# Nanobody variants against a DUF3291 domain-containing protein

Target, a DUF3291 domain-containing protein: MTASAHADHLAQLNVATLRHPLDDPRMAPFVEMLDPVNAAADAAPGFVWRLVEEGTADATGLRPAGENVIVNLTVWETREALWDFTYRSGHLEVMRRRREWFERHVEAHLVLWWIPAGHLPTVGEALERLADLRAHGPSPRAFTFTSSYTAVEAAQHLQAGPPVRPGQATRSARPTSATDAAAV

Starting nanobody (numbered sequentially, not by an antibody scheme): QWQLVESGGGLVQAGGSLRLSCTASGRTLSNYMVGWYRQTAGNEREWVAVIIHFGKAYYADSVKGRFTISRDNAKNTVYLQMNSLKPEDTAVYYCARNGERSYDPLDMDYWGQGTPVTVSS

Modelled complex:
């Protein structure tokens, strides 16, 4: 175990505020895309797992973040695997139309973090990571596509202990990365 | 005020090549997502390519294998090499960079003014 090169996987949560209830006819094109998009994710290289409501094919019936808010929670082997899926033409087609179905968020609505391989996140853990990101900005514990960390960087930061950082240091532009969100 | 400035557009025969440049003044393109987009008359702007902060590039299916996006951080410039051009590639080409809040290539924050490309048959 101590010699393993791949001890961590990447978890991703995004939330989206519905403009209309899912049974509204204006939402039908979104609902019809769920199965193809989820099937594409399931087949994507480096995909590990996605949250599904018991007895269904997706997570859109779950409301842990509010009555009009759906969640998407996934696990990927690497940042590259998630990025490759995110920018796939079929996925970008869904993203192109998202304003028809979802409201624009002002605050952070997508969070990334590293978990041990073989671990699956809970919705509660994921929402805590999103709250951490919203309160403190990107950090090795909770980050974004545009301010991301490798598993090694995140592990090194956590092992170094908690140095006192200025309250706004985590909101500074990262010297190494700016990355994109894949959410529906 | 900082700007994104596209250059390198023009008239070219089908099968030819062009290299577009996108140069930023006042702010860095390093560590940001930068993309190329195109628009024909009467149509919505179409995503063409994006290069993300660690250099990985992604392409629309219609240009994959013919176009290459690349980054030169020392010149604060992003390029779009367009090979094997077709009349269907005729459009005004724009570059765009994200801001802190957007990581979506379809919702970019800062846009150039565009450079026209015409591919004659």
């Amino acid at each position: 175990m101590t010699a393993s090169a791949h001890a961590d996987h990447l978890a991703q949560l995004n939330v989206a505020t519905l403009r209309h209830p899912l049974d509204d006819p204006r939402m039908a094109p979104f609902v019809e895309m769920l199965d193809p998009v989820n099937a594409a994710a399931d087949a994507a290289p480096g995909f590990v797992w996605r949250l599904v409501e018991e007895g269904t094919a997706d997570a859109t019936g779950l409301r842990p973040a509010g009555e009009n808010v759906i969640v998407n929670l996934t696990v990927w082997e690497t940042r590259e695997a998630l990025w490759d899926f995110t920018y796939r033409s079929g996925h970008l087609e869904v993203m192109r139309r998202r304003r028809e179905w979802f409201e624009r968020h002002v605050e952070a609505h997508l969070v990334l973090w590293w978990i041990p391989a073989g671990h699956l996140p809970t919705v509660g853990e994921a929402l805590e990571r999103l709250a951490d990101l919203r309160a403190h900005g990107p950090s090795p514990r909770a980050f974004t596509f545009t301010s991301s960390y490798t598993a090694v960087e995140a592990a090194q930061h956590l092992q170094a202990g908690p140095p006192v950082r200025p309250g706004q240091a985590t909101r500074s532009a990262r010297p190494t990365s700016a990355t994109d969100a894949a959410a529906v | 005020q900082w700007q994104l400035v596209e250059s390198g557009g023009g008239l070219v025969q089908a099968g030819g090549s062009l290299r577009l440049s996108c140069t930023a003044s006042g702010r860095t393109l390093s560590n940001y997502m930068v993309g190329w987009y195109r628009q024909t008359a009467g149509n919505e702007r179409e995503w063409v390519a994006v290069i993300i902060h660690f250099g990985k590039a992604y392409y629309a299916d219609s240009v994959k294998g013919r176009f290459t996006i690349s980054r030169d951080n020392a010149k604060n410039t992003v390029y779009l090499q367009m090979n094997s051009l077709k009349p269907e590639d005729t459009a005004v080409y724009y570059c765009a960079r994200n801001g802190e809040r957007s990581y979506d290539p379809l919702d970019m924050d800062y846009w150039g003014q565009g450079t026209p490309v015409t591919v004659s048959s």

Every structure and binding outcome here is a computed prediction, and none comes from a measurement.

## 1. S102Q

The CDR3 change S102Q makes the nanobody far less likely to bind, by the model, so the starting design remains the reference. Binder Ser102 only grazes target Thr146, yet with glutamine the complex cannot be placed reliably. So small a contact does not explain the loss, though the loop may lack room for a longer side chain.

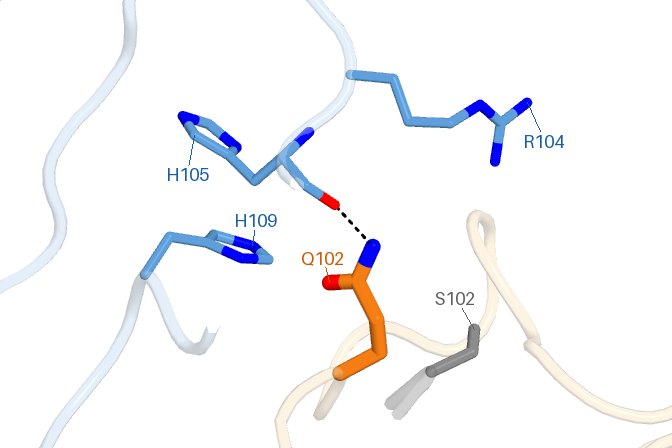
S102Q near target Arg104, His105 and His109, with the old side chain in gray, the new one in orange and target residues in blue. Dashes in these pictures mark polar contacts in a single prediction; the text follows the consensus of the predictions, so the two can differ.

## 2. K56R

With K56R in CDR2, predicted affinity increases, and this design becomes the reference. Binder Lys56 forms salt bridges with target Glu80 and Asp84, whereas Arg56 lies against both and keeps the bridge to Asp84. The pose shifts, adding contacts from binder Phe54 to target Glu80 and from binder Arg101 to target Arg174, plus a hydrogen bond from binder Tyr58 to the Asp84 backbone. Arginine's broad guanidinium group may fit this acidic helix better.

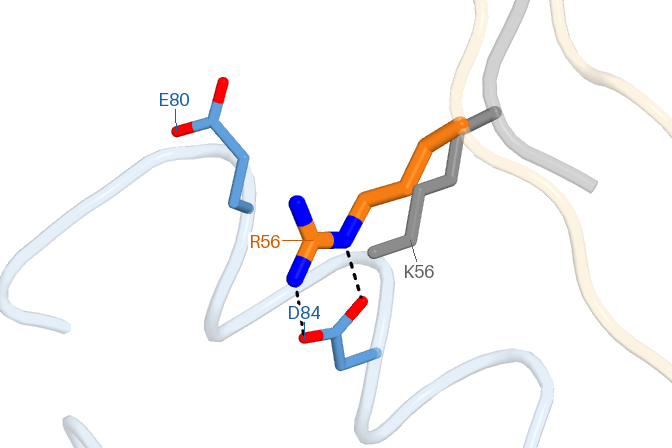
K56R beside target Glu80 and Asp84.

## 3. F54N

F54N, also in CDR2, is predicted to be strongly deleterious and is not kept. Binder Phe54 rests against target Arg79, Glu80 and Trp83, while the asparagine design has no dependable binding mode. A small polar amide probably cannot replace the flat, nonpolar surface of the phenyl ring.

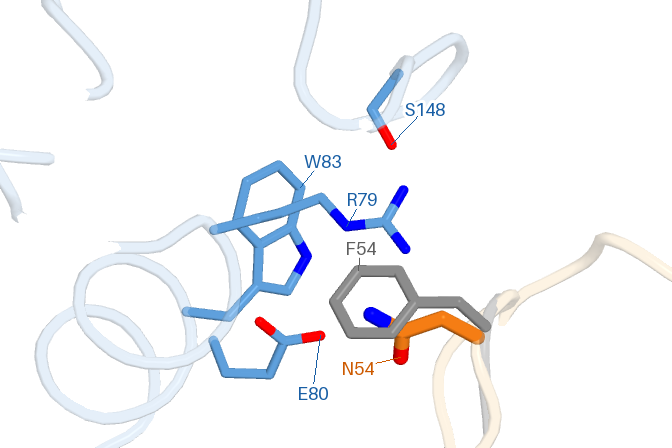
F54N laid onto the earlier design's pose, with target Arg79, Glu80, Trp83 and Ser148.

## 4. D104E

The design carrying D104E in CDR3 is predicted to bind more tightly and becomes the reference, with K56R retained. Binder Asp104 contacts target Met95 and forms a salt bridge with target Arg98. Glu104 keeps that bridge, lies along Arg98 and target His109, and hydrogen bonds to the histidine. The extra methylene plausibly lets one carboxylate reach both partners.

The pose also moves. Binder Trp47 and Val50 meet target Tyr87, and binder His53 meets target Thr146. In exchange, binder Tyr103 loses its contacts with target Tyr87 and Phe145, and binder Arg56 fits less closely against target Asp84, though their salt bridge persists.

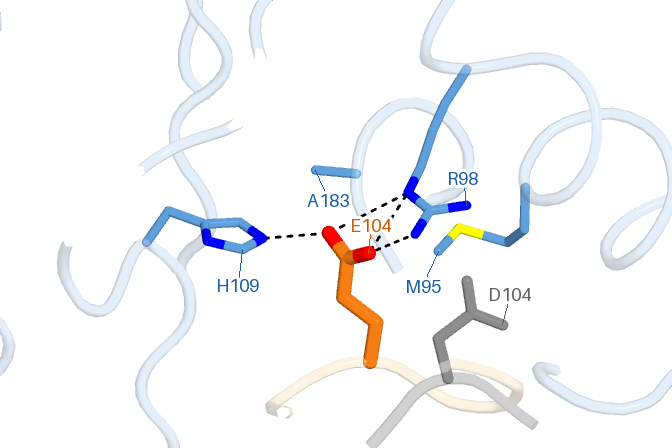
D104E with target Met95, Arg98 and His109, the old binder laid onto the new pose.

## 5. R56N

Predicted affinity decreases with R56N, and the reference stands. Binder Arg56 contacts target Glu80 and pairs with target Asp84, but the shorter, uncharged Asn56 hardly reaches either. The hydrogen bond from binder Tyr58 to the Asp84 backbone also disappears. This acidic patch appears to favor a long, positively charged partner.

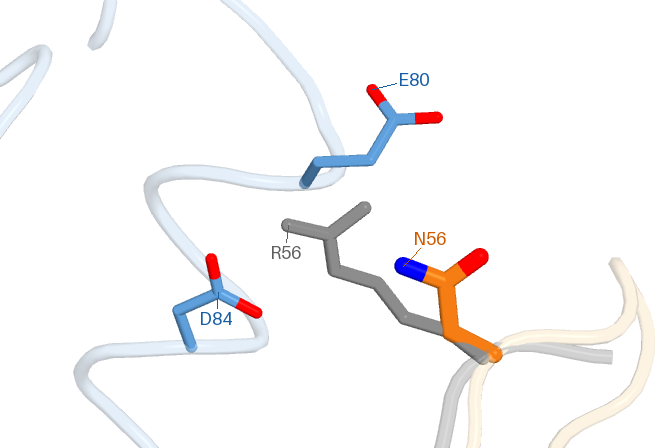
R56N next to target Glu80 and Asp84.

## 6. F54Y and Y103T

Together, F54Y and Y103T are predicted to be strongly deleterious, and neither is kept. Binder Phe54 contacts target Arg79 and Trp83, while Tyr54 retains only Arg79. Binder Tyr103 lies against target Ala108 and Thr144, while Thr103 merely brushes target His109. In the shifted pose, binder His53 also loses target Trp83 and its hydrogen bond to the target Ser148 backbone. The added hydroxyl at 54, the shorter side chain at 103, or both could be responsible.

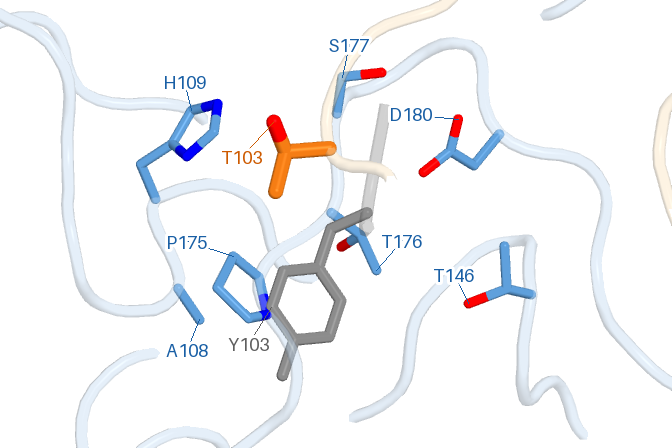
Y103T among target residues including Ala108, His109 and Thr146.

## 7. I52L and E104A

The design combining I52L and E104A is predicted to bind more weakly and is set aside. Binder Leu52 contacts target Trp83 and Tyr87 just as Ile52 does, but binder Ala104 gives up the salt bridge to target Arg98 and the hydrogen bond to target His109. Elsewhere, binder Glu44 gains a salt bridge with target Arg96, and binder His53 loses Trp83. Removing the carboxylate is the likelier cause, although neither change is tested alone.

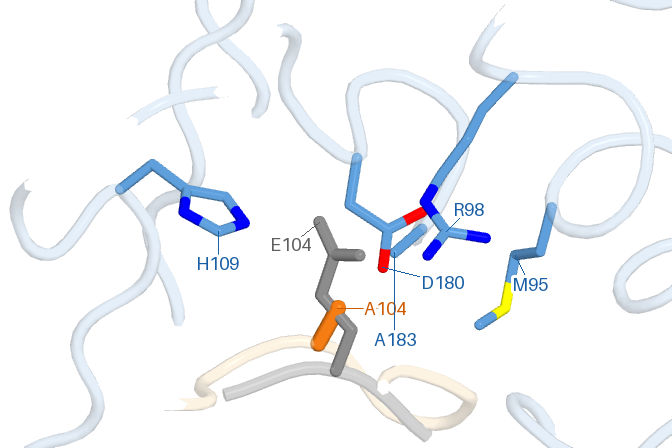
E104A with nearby target residues including Met95, Arg98 and His109.

## 8. L106W

L106W in CDR3 causes a large decrease in predicted affinity, so leucine stays. Binder Leu106 sits against target Tyr87 and Leu92, and Trp106 keeps both while adding target Met95. The contacts do not explain the decline, though the bulky indole may be hard to accommodate against these helical residues.

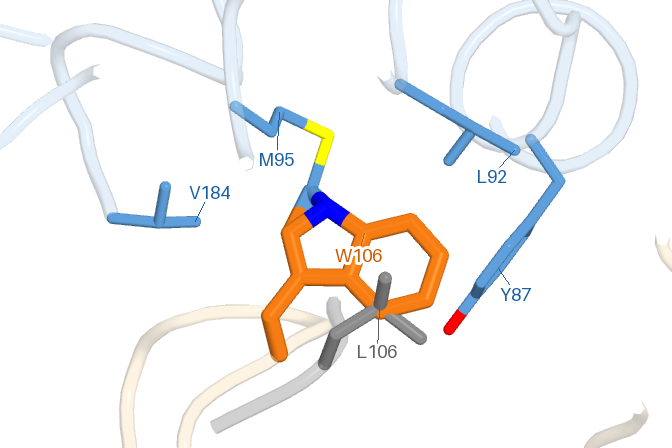
L106W with target Tyr87, Leu92, Met95 and Val184.

## 9. F54L

By the model, the F54L design is much less likely to bind, and the reference is unchanged. Binder Phe54 contacts target Arg79 and Trp83, but leucine yields no trustworthy placement. Hydrophobicity alone seems insufficient, perhaps because a branched side chain cannot present a flat face to arginine and tryptophan.

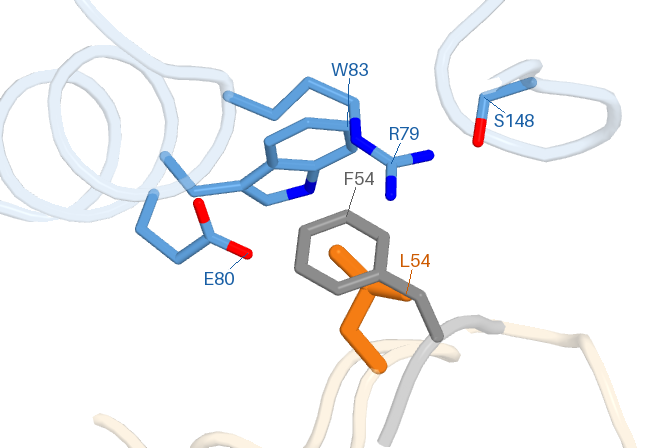
F54L near target Arg79, Glu80, Trp83 and Ser148.

## 10. F54N

F54N, now made on the reference that includes D104E, is again predicted to be strongly deleterious and is dropped. Without the binder's ring against target Arg79 and Trp83, the model cannot settle on a complex. The contacts gained in CDR3 apparently do not compensate for this loss in CDR2.

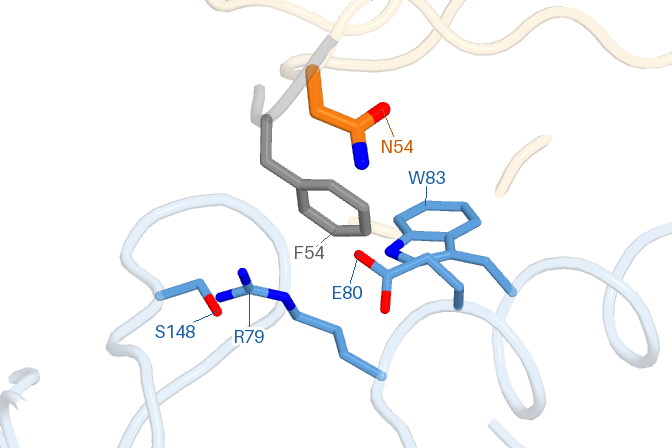
F54N beside target Arg79, Glu80, Trp83 and Ser148.

## 11. H53V and D107K

With H53V and D107K, predicted affinity decreases sharply, and neither change is carried forward. Binder His53 contacts target Trp83, Thr146 and Ser148, hydrogen bonding to the serine's backbone and side chain, whereas Val53 makes no lasting contact. Binder residue 107 has no consistent partner as either aspartate or lysine. Binder Glu104 also loses its hydrogen bond to target His109, while binder Arg56 gains contact with target Asp84. Losing the histidine is the more visible explanation, but the charge reversal could contribute.

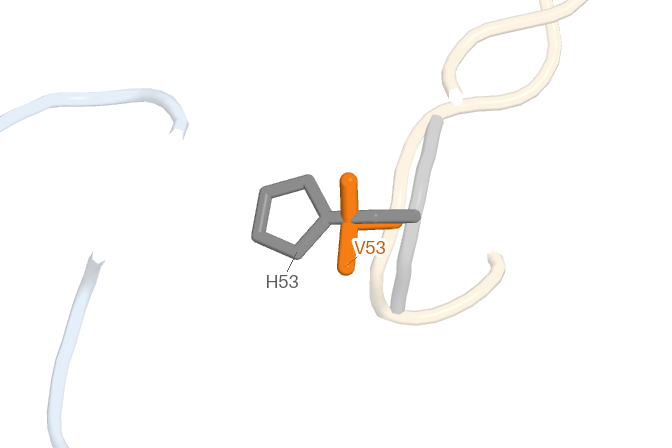
H53V, with the old binder laid onto the new pose and no target residue close enough to be drawn.

## 12. I52K

The I52K design is predicted to bind far more weakly and is discarded. Binder Ile52 nestles against target Trp83 and Tyr87, and lysine leaves the pose uncertain. Burying a charge against these aromatic rings is probably costly, which is consistent with nonpolar leucine preserving both contacts in design 7.

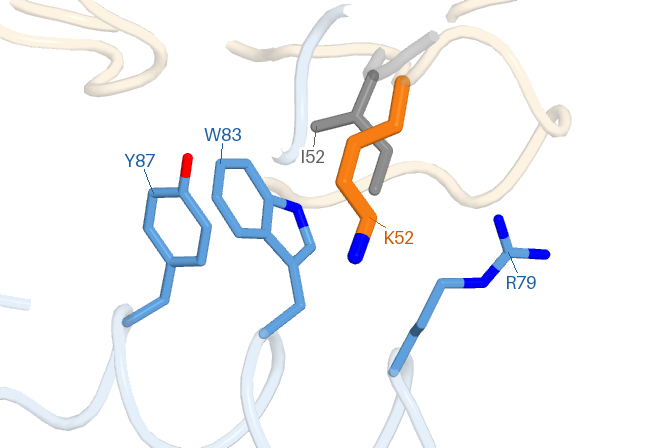
I52K with target Arg79, Trp83 and Tyr87.

## 13. H53L and P105V

Pairing H53L with P105V makes binding much less likely, by the model, and the reference holds. Binder His53 hydrogen bonds to target Ser148, and binder Pro105 contacts target Thr86, Tyr87, Met95 and Phe145. With both replaced, no reliable complex emerges. Leucine lacks histidine's polar ring and valine may alter the CDR3 loop, but their effects cannot be separated.

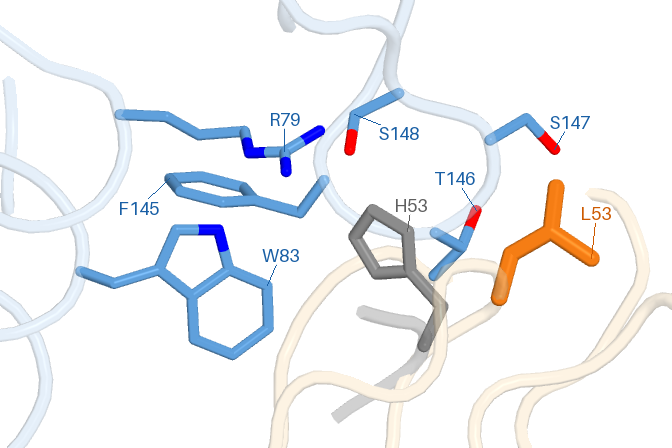
H53L among target residues including Trp83, Thr146 and Ser148.

## 14. F54Q

F54Q is predicted to be highly deleterious, so phenylalanine is retained. Binder Gln54 still touches target Trp83 but no longer reaches target Arg79. Its neighbors loosen too: binder Ile52 loses target Tyr87, and binder His53 loses target Thr146 and the bond to the target Ser148 backbone. The phenyl ring may therefore help seat this whole stretch of CDR2.

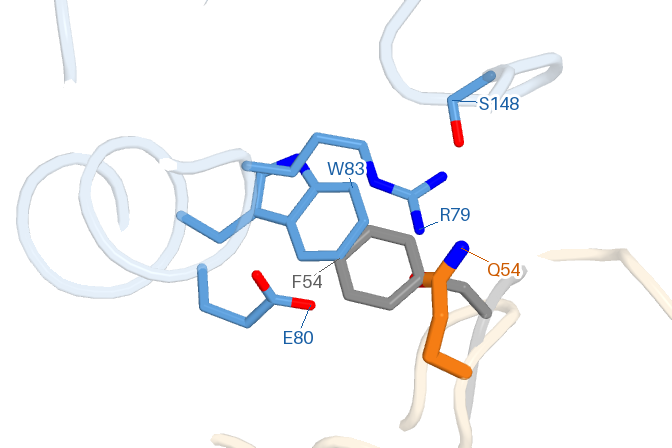
F54Q near target Arg79, Glu80, Trp83 and Ser148.

## 15. P105A

P105A is predicted to be roughly neutral, and the reference keeps proline. Binder Ala105 gives up the contacts with target Thr86, Met95 and Phe145, but still touches target Tyr87 and hydrogen bonds to it through the binder backbone. This suggests that the Tyr87 interaction matters most here. Whether the branched valine of design 13 would be tolerated alone remains unknown.

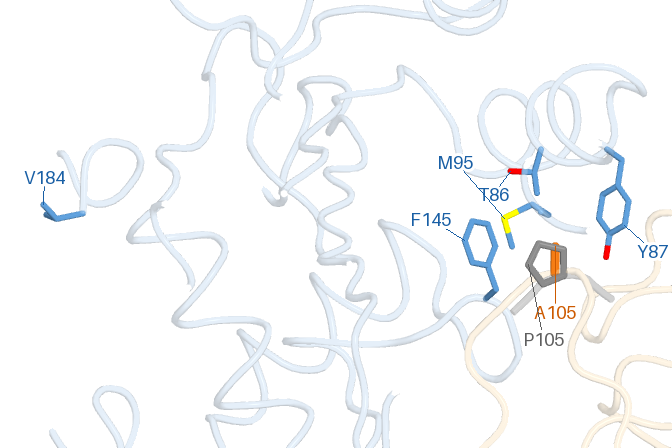
P105A with target residues including Thr86, Tyr87, Met95 and Phe145.

## 16. F54T

Predicted affinity falls steeply with F54T, which is not adopted. Binder Phe54 spans target Arg79 and Trp83, whereas the threonine design cannot be positioned with confidence. Like asparagine, leucine and glutamine, threonine presumably lacks the broad aromatic face that suits this site.

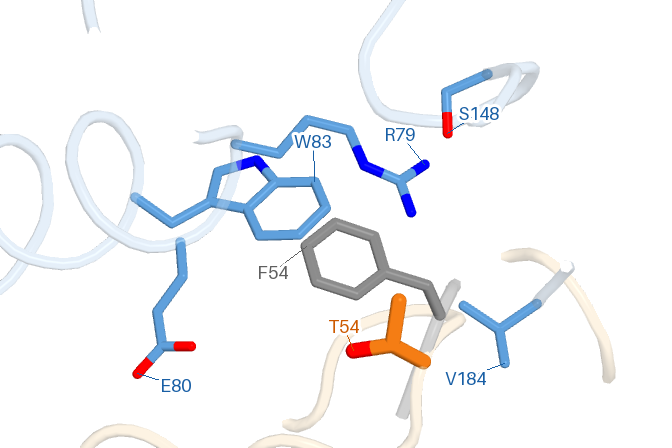
F54T among target residues including Arg79, Glu80 and Trp83.

## 17. Y58I

The CDR2 change Y58I gives a design predicted to bind much more weakly, leaving the reference in place. Binder Tyr58 lies across target Trp83, Asp84 and Tyr87 and hydrogen bonds to the backbone and side chain of Asp84. Isoleucine produces no convincing pose, possibly because it is shorter and has no polar tip to offer the aspartate.

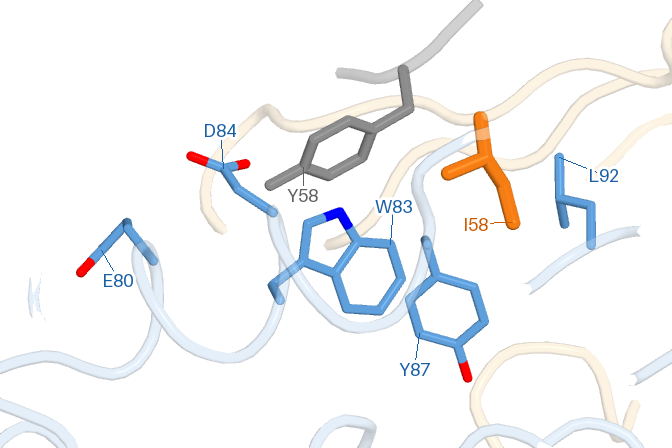
Y58I with target Glu80, Trp83, Asp84, Tyr87 and Leu92.

## 18. Y58K and Y103Q

The combination of Y58K and Y103Q is predicted to be beneficial and becomes the reference. Binder Lys58 preserves the tyrosine's contacts with target Trp83, Asp84 and Tyr87, replacing the hydrogen bonds to Asp84 with a salt bridge. Binder Gln103 keeps target Thr144, trades target Ala108 for Leu110, and hydrogen bonds to the backbones of target Phe145 and Thr146 and to the Thr146 side chain.

As the pose shifts, CDR1 gains contacts: binder Asn31 and Tyr32 engage target Thr146, and binder Met33 meets target Trp83. Binder Ile52 loses target Tyr87, and binder His53 loses target Trp83 and Thr146. Both new side chains plausibly suit their polar partners, but neither can be credited alone.

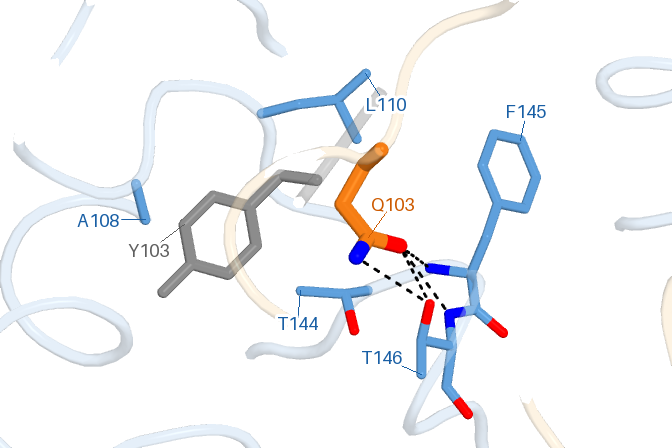
Y103Q with target Ala108, Leu110, Thr144, Phe145 and Thr146.

## The final design and what the predictions favor

Design 18 is the best overall. It carries K56R, Y58K, Y103Q and D104E, has a confidently modelled interface, and is predicted to bind far more tightly than the starting nanobody.

Final sequence: QWQLVESGGGLVQAGGSLRLSCTASGRTLSNYMVGWYRQTAGNEREWVAVIIHFGRAKYADSVKGRFTISRDNAKNTVYLQMNSLKPEDTAVYYCARNGERSQEPLDMDYWGQGTPVTVSS

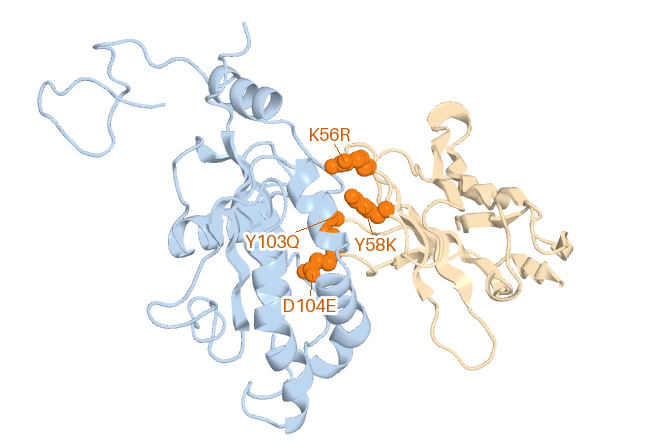
The whole final complex, with the target in pale blue, the binder in pale orange and side chains that differ from the start as orange spheres.

Along the target helix bearing Arg79, Trp83, Asp84 and Tyr87, the predictions favor nonpolar contact bordered by positive charge. The clearest preference is for phenylalanine at binder position 54, supported by an aliphatic residue at 52. Target Asp84 is best served by arginine at binder position 56 and a long side chain with a hydrogen-bonding or cationic tip at 58.

In the binder's CDR3, the predictions favor glutamate at 104, which reaches target His109; in the final pose, binder Asp107 supplies the salt bridge to target Arg98. They also favor serine over glutamine at binder position 102, proline or alanine at 105 against target Tyr87, and leucine at 106 against target Leu92. Alongside Lys58, binder Gln103 appears to suit the target loop from Thr144 to Thr146.

The changes to avoid in the binder, by the model, are replacing Phe54, placing lysine at 52, putting a short uncharged side chain at 56 or 58, and adding bulk at 102 or 106. Replacing His53 with an aliphatic residue, shortening residue 103 and removing the acid at 104 also look unfavorable, although that evidence comes only from paired changes, and His53 is not among the final interface contacts.